# Mutating a minibinder against a CheY-like receiver domain

The target is a CheY chemotaxis protein or CheY-like receiver (REC) domain from Algoriphagus, possibly one domain of a larger protein. The site lies mainly along a helix near its N-terminus and a neighboring loop that leads into a later helix.

Target sequence: MQILLIEDDLLEQARFSQTLALLHFEIIIIHAEDGQEALDILTTAKTLPNLILLDLNMPRLNGIEFLKKIRTMPNLKLIPVVVFSTSTNLSDINSCYELGIASFIQKPFDHKLYKETVKSLINYWSIRTLHTITPK

Starting minibinder, 80 residues: GELEAARAQIRSVREAIRRRPYRRSTLDRFIDDLFNDRTRIHDVAESGSAGNLGEIQAARRELTAALTELVREYRRAQAQ

Here is the predicted structure of the unmutated complex.
Amino acid sequence: MQILLIEDDLLEQARFSQTLALLHFEIIIIHAEDGQEALDILTTAKTLPNLILLDLNMPRLNGIEFLKKIRTMPNLKLIPVVVFSTSTNLSDINSCYELGIASFIQKPFDHKLYKETVKSLINYWSIRTLHTITPK
Amino acid sequence: GELEAARAQIRSVREAIRRRPYRRSTLDRFIDDLFNDRTRIHDVAESGSAGNLGEIQAARRELTAALTELVREYRRAQAQ
């Protein structure tokens, strides 16, 4: 399974990668630090990711603007997007669902709960990938 | 207690970062340790003992320093 992680904080990128390694998941992680880098990766890739994991709190192109862009692109608009963010803003949550995200998951502050949340997320999407992901 | 254990682990991670060289897998373990320590410090602060506020603040400063040092090491490792 291949995940595009859109996260501008290098330490958070490392935490996610380390969590997958500790849980013994064989997941290919593609990192993007902002929405534009994510778009560049998605438009030049030979293979598309099975899942996009998106943080909303980015200083340049925010996650909502990224969502708007990919939803206009026929080859990218069906890739499931899960928002994984510290945000609890109801307006952001509603906007993301209007843009067709699969789920909005709040990052837990507690690190043990963070690892359990990531485990649950990966277990769910691994099953989903086997049954339903067909980009095109 | 938990605060003393967290501060001791933070100190140990900072000393290990200074010793170089180390493997990428060692940096990943430091991530786990420091985020666990962040949780420990937070839990102590939420339990609400006014008598240890200075120690909580010191632990937070030490954690911030350790995380800053660790980010530098990840950036250095990515740049090669």

All structures and binding effects described here are computed predictions, not measurements. Each mutant is built from and compared with the template, the best design up to that point. Mutations are always in the binder.

## D32S

D32S makes predicted binding much weaker. In the binder's second helix, D32 forms a salt bridge with target K115, hydrogen bonds to target H111 and rests against target L22. The serine mutant has no reliably modelled binding position, probably because a short, neutral side chain cannot replace the salt bridge.

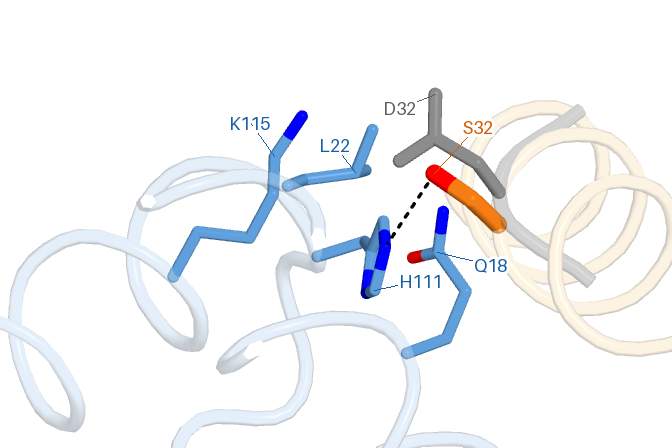
D32S, with the old side chain in gray, the new one in orange and target Q18, L22, H111 and K115 in blue. In every panel, a dashed line is a polar contact in that particular model; the text goes by what most predictions agree on, which may be fewer bonds.

## I31L/D32R/H42F

I31L/D32R/H42F is strongly disfavored by the calculation. In the template, I31 lies against target A14 and R15, and H42 against target F109. The mutant's placement is uncertain. Arginine at 32 would bring a positive charge toward target K115, a plausible problem, though the other mutations may contribute.

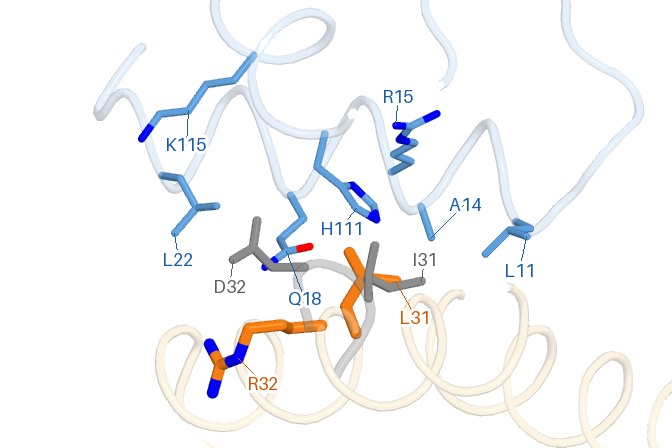
I31L and D32R near target A14, R15, H111 and K115.

## I31Q/F35M

Computed binding drops sharply with I31Q/F35M. Binder F35 nestles among target L11, R15 and H111, one helical turn from binder I31. No convincing complex emerges for the mutant. Making one residue polar and removing the other's ring likely disrupts a shared hydrophobic patch.

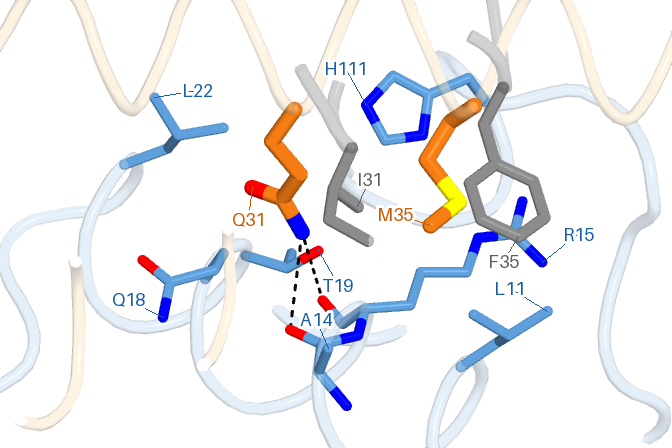
I31Q and F35M with target L11, A14, R15 and H111.

## N36K

N36K is a poorer predicted binder. The original asparagine only grazes target H111, while the lysine sits close to target K115. Repulsion between the positive charges is the likely cost.

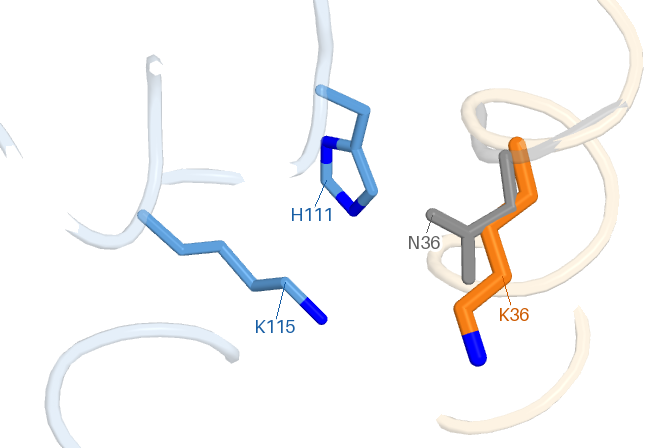
N36K beside target H111 and K115.

## D28T/T39Y

With D28T/T39Y, predicted binding is far weaker. Binder D28 contacts target Q18, while binder T39 touches target D110 and hydrogen bonds to the backbone of target H111. The mutant cannot be placed with confidence. Tyrosine may be too bulky beside that backbone, but neither mutation is tested alone.

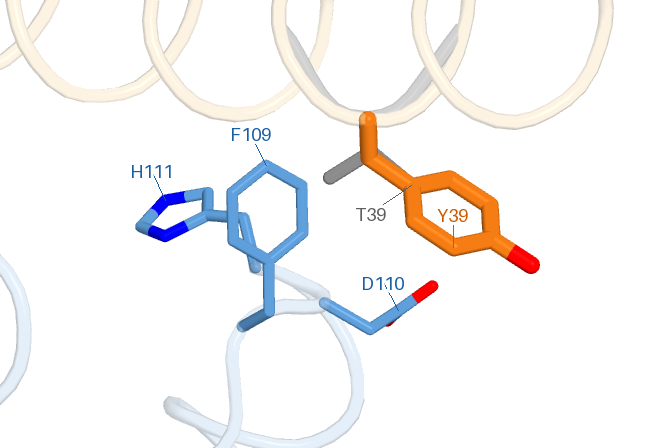
T39Y overlaid on the template's pose, with target F109, D110 and H111.

## N36Q/R38F/Y74W

The calculation heavily disfavors N36Q/R38F/Y74W. Binder R38 lies against target F109 and hydrogen bonds to its backbone, and Y74, in the binder's third helix, touches target A14. Phenylalanine cannot make that hydrogen bond, and tryptophan may crowd the interface. Without a dependable model of the mutant complex, the cause stays open.

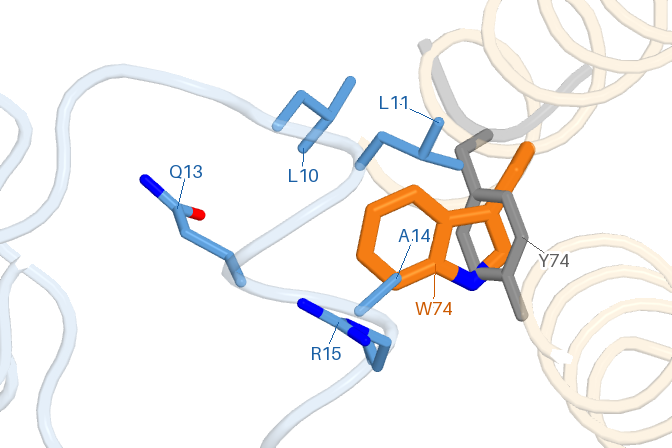
Y74W superimposed on the template's pose, near target L10, L11 and A14.

## D28Y

D28Y makes predicted binding stronger. Aspartate contacts only target Q18, whereas tyrosine spreads across target S17, Q18 and A21. The ring probably helps by covering more of the helix, including the nonpolar surface of the alanine. This mutant becomes the template.

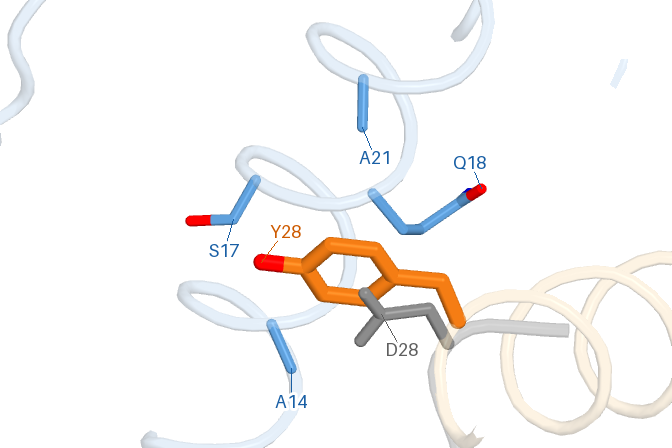
D28Y alongside target A14, S17, Q18 and A21.

## D32E/H42R/L70Y

Computed binding goes up with D32E/H42R/L70Y. Glutamate keeps the salt bridge to target K115 and the hydrogen bond to target H111, and trades contact with target L22 for a hydrogen bond to target Q18. Binder R42 touches target F109 as histidine did, and position 70 makes no lasting target contact before or after.

Elsewhere, binder F35 gains contact with target E12, while binder R38 loses its hydrogen bond to target F109. Glutamate's longer reach is an attractive explanation for the gain, but the mutations cannot be separated. All three carry forward.

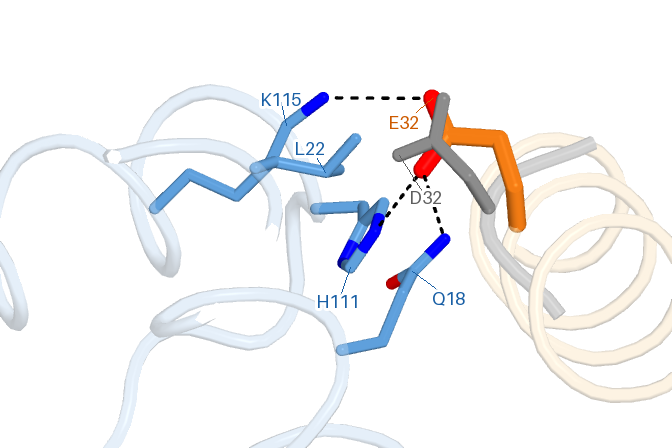
D32E among target Q18, L22, H111 and K115.

## T68E/R72Y/R75N

Predicted binding is weaker for T68E/R72Y/R75N. In the template's third helix, T68 and R72 lean on target L10, and R75 hydrogen bonds to target Q13. The new glutamate touches target L11 but approaches the negatively charged target D9, and the tyrosine and asparagine merely brush target L10. Charge repulsion and lost contacts could both matter.

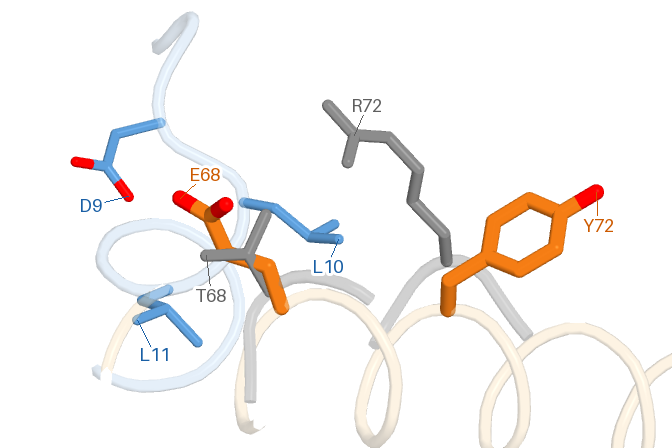
T68E and R72Y near target D9, L10 and L11.

## F35A/R38L/R42Y

F35A/R38L/R42Y is a much poorer predicted binder. It removes the ring that contacts target L11, E12, R15 and H111, along with both arginines resting on target F109. No trustworthy bound arrangement remains, perhaps because the hold on the helix and the hold on the loop are disturbed together.

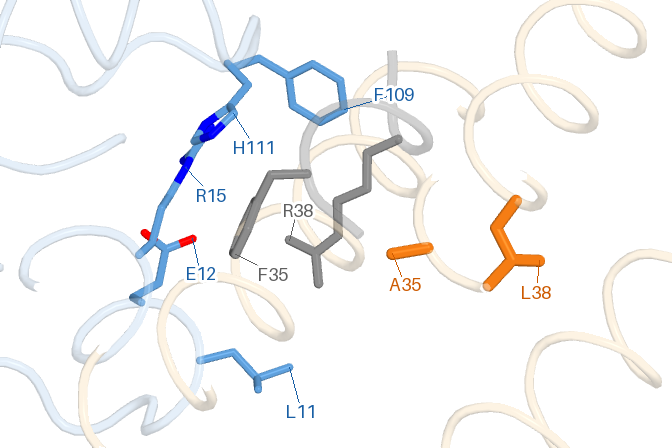
F35A and R38L overlaid on the template's pose, with target L11, E12, R15, F109 and H111.

## R38A

R38A alone sends computed binding steeply down. In this template, the arginine's only steady contact is with target F109, yet the alanine mutant has no well-defined placement. That contact hardly explains so large an effect, although the long, charged side chain may also complement nearby target E12.

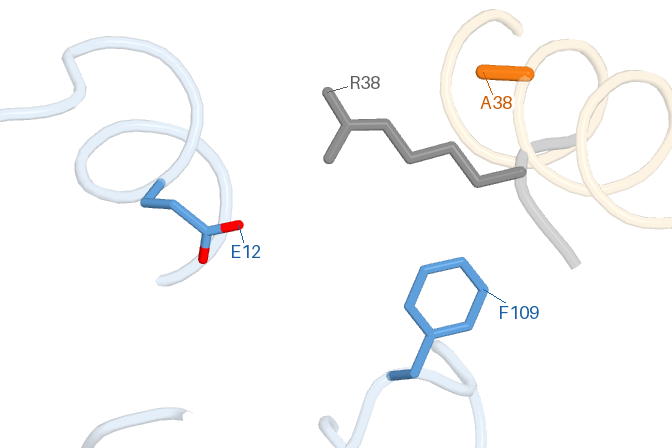
R38A placed on the template's pose, beside target E12 and F109.

## E32D/R60F/R75P

E32D/R60F/R75P is strongly disfavored by the calculation. Shortening binder E32 may cost its hydrogen bond to target Q18. Proline cannot reproduce the bond from binder R75 to target Q13 and tends to distort helices, while binder R60 has no regular target partner. The mutant complex is too uncertain to confirm any cause.

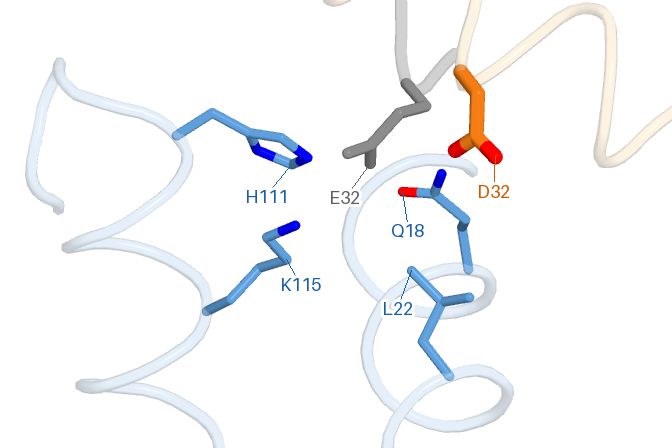
E32D superimposed on the template's pose, with target Q18, L22, H111 and K115.

## T39D

T39D leaves predicted binding essentially unchanged. In the current template, threonine only skims target F109, D110 and H111. Aspartate contacts target D110 and hydrogen bonds to the backbone of target H111, and binder R38 regains its bond to the backbone of target F109. Repulsion from target D110 may cancel these gains. The template stays as it is.

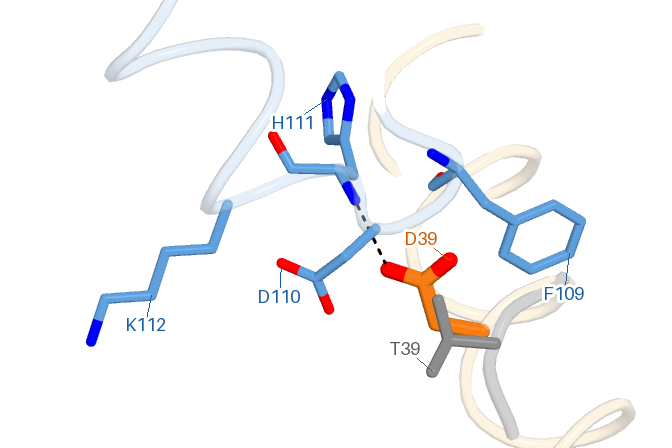
T39D next to target F109, D110, H111 and K112.

## Y28L/F35K/R72Y

Predicted binding is far weaker with Y28L/F35K/R72Y. The mutant gives up the rings at binder positions 28 and 35, changes a partner of target L10 and has no credible docked position. Burying a lysine beside target R15 looks especially costly, though its share of the loss is unknown.

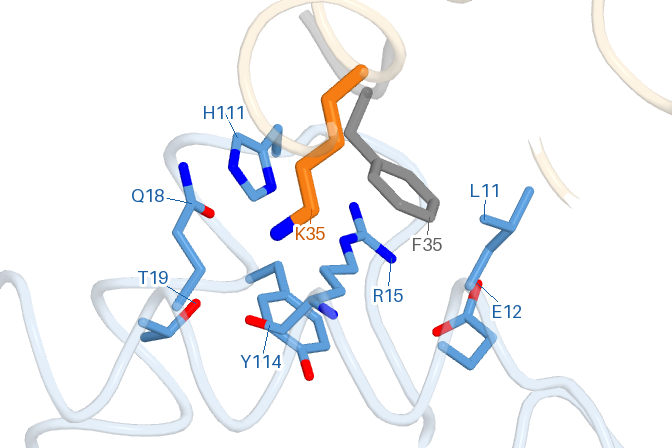
F35K overlaid on the template's pose, among target L11, E12, R15 and H111.

## E32D/F35K

Computed binding falls a long way with E32D/F35K. The template's E32 links target Q18, H111 and K115, and its F35 packs just alongside, but the mutant's contacts cannot be reliably modelled. Since earlier templates accommodate aspartate at 32, suspicion falls mainly on the lysine, without proof.

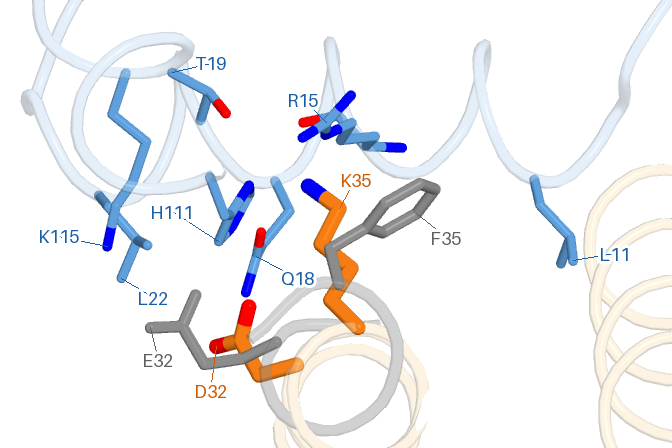
E32D and F35K laid onto the template's pose, with target L11, R15, Q18, H111 and K115.

## L34Y/T39D

L34Y/T39D is favored by the calculation. Leucine at 34 scarcely reaches target L11, whereas tyrosine settles against it. Aspartate at 39 repeats its earlier contacts, again with binder R38 bonding to the backbone of target F109, and binder V71 gains contact with target A14.

Because T39D alone makes no real difference on the same template, the gain appears to need L34Y, either by itself or together with the aspartate. Both mutations enter the template.

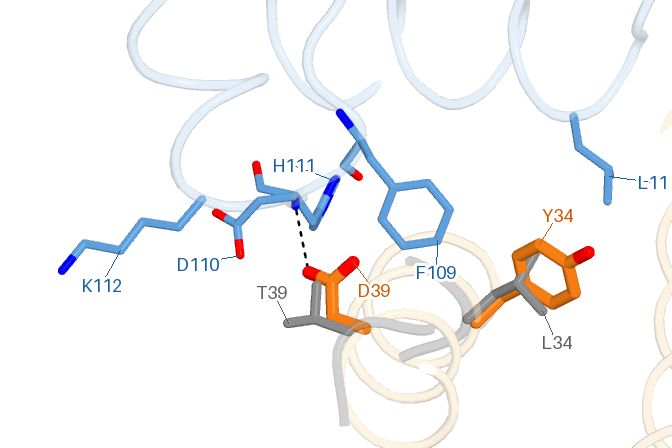
L34Y and T39D with target L11, F109, D110 and H111.

## Y28R/F35M

Y28R/F35M is a poorer predicted binder. Arginine loses the tyrosine's coverage of target S17, Q18 and A21, making only glancing contact with target Q18 and L22. Methionine keeps target R15 and H111 but lets go of target L11 and E12, and binder E32 loses its hydrogen bond to target Q18. Flexible chains seem to fill these surfaces less well than rings, and the template is retained.

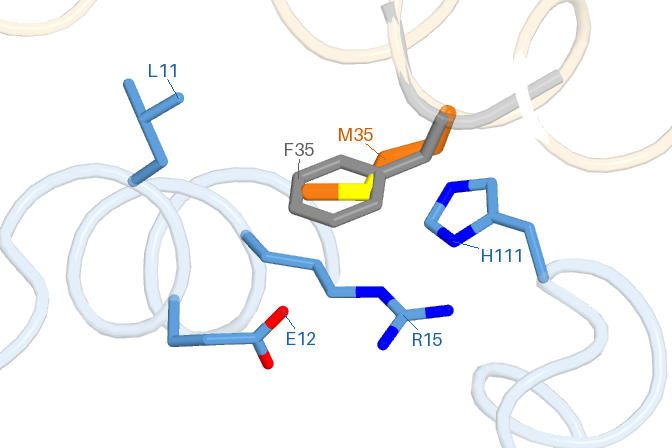
F35M near target L11, E12, R15 and H111.

## The final design

The best design is the L34Y/T39D mutant, which carries D28Y/D32E/L34Y/T39D/H42R/L70Y relative to the start. Its predicted binding is far stronger than the starting design's, and its interface is modelled with confidence.

Final sequence: GELEAARAQIRSVREAIRRRPYRRSTLYRFIEDYFNDRDRIRDVAESGSAGNLGEIQAARRELTAALTEYVREYRRAQAQ

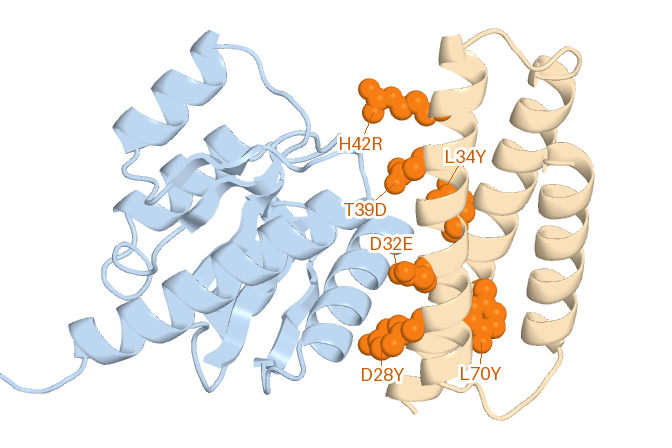
The final complex, with the target in pale blue, the binder in pale orange and side chains that differ from the start as orange spheres.

## What this target wants from a binder

The predictions favor aromatic and hydrophobic side chains along the binder's second helix. Tyrosine at 28 covers target S17, Q18 and A21, and tyrosine at 34 reaches target L11. Isoleucine at 31 and phenylalanine at 35 form a central patch around target R15, although both are only ever changed alongside other positions.

Beside that patch, they favor an acid at binder position 32, with glutamate reaching target Q18, H111 and K115. They also favor arginine at 38, which in the final model holds target F109 and forms a salt bridge with target E12. Position 39 accepts threonine or aspartate, and arginine at 42 adds contact with target F109. On the binder's third helix, T68, V71 and R72 meet target L10, and R75 hydrogen bonds to target Q13.

The clearest things to avoid, by these calculations, are losing the acid at 32, trimming 38 to alanine and placing lysine at 36 near target K115. The combined mutants also caution against giving up the rings at 28 and 35, putting a bulky residue at 39, bringing an acid close to target D9 or introducing proline into the third helix.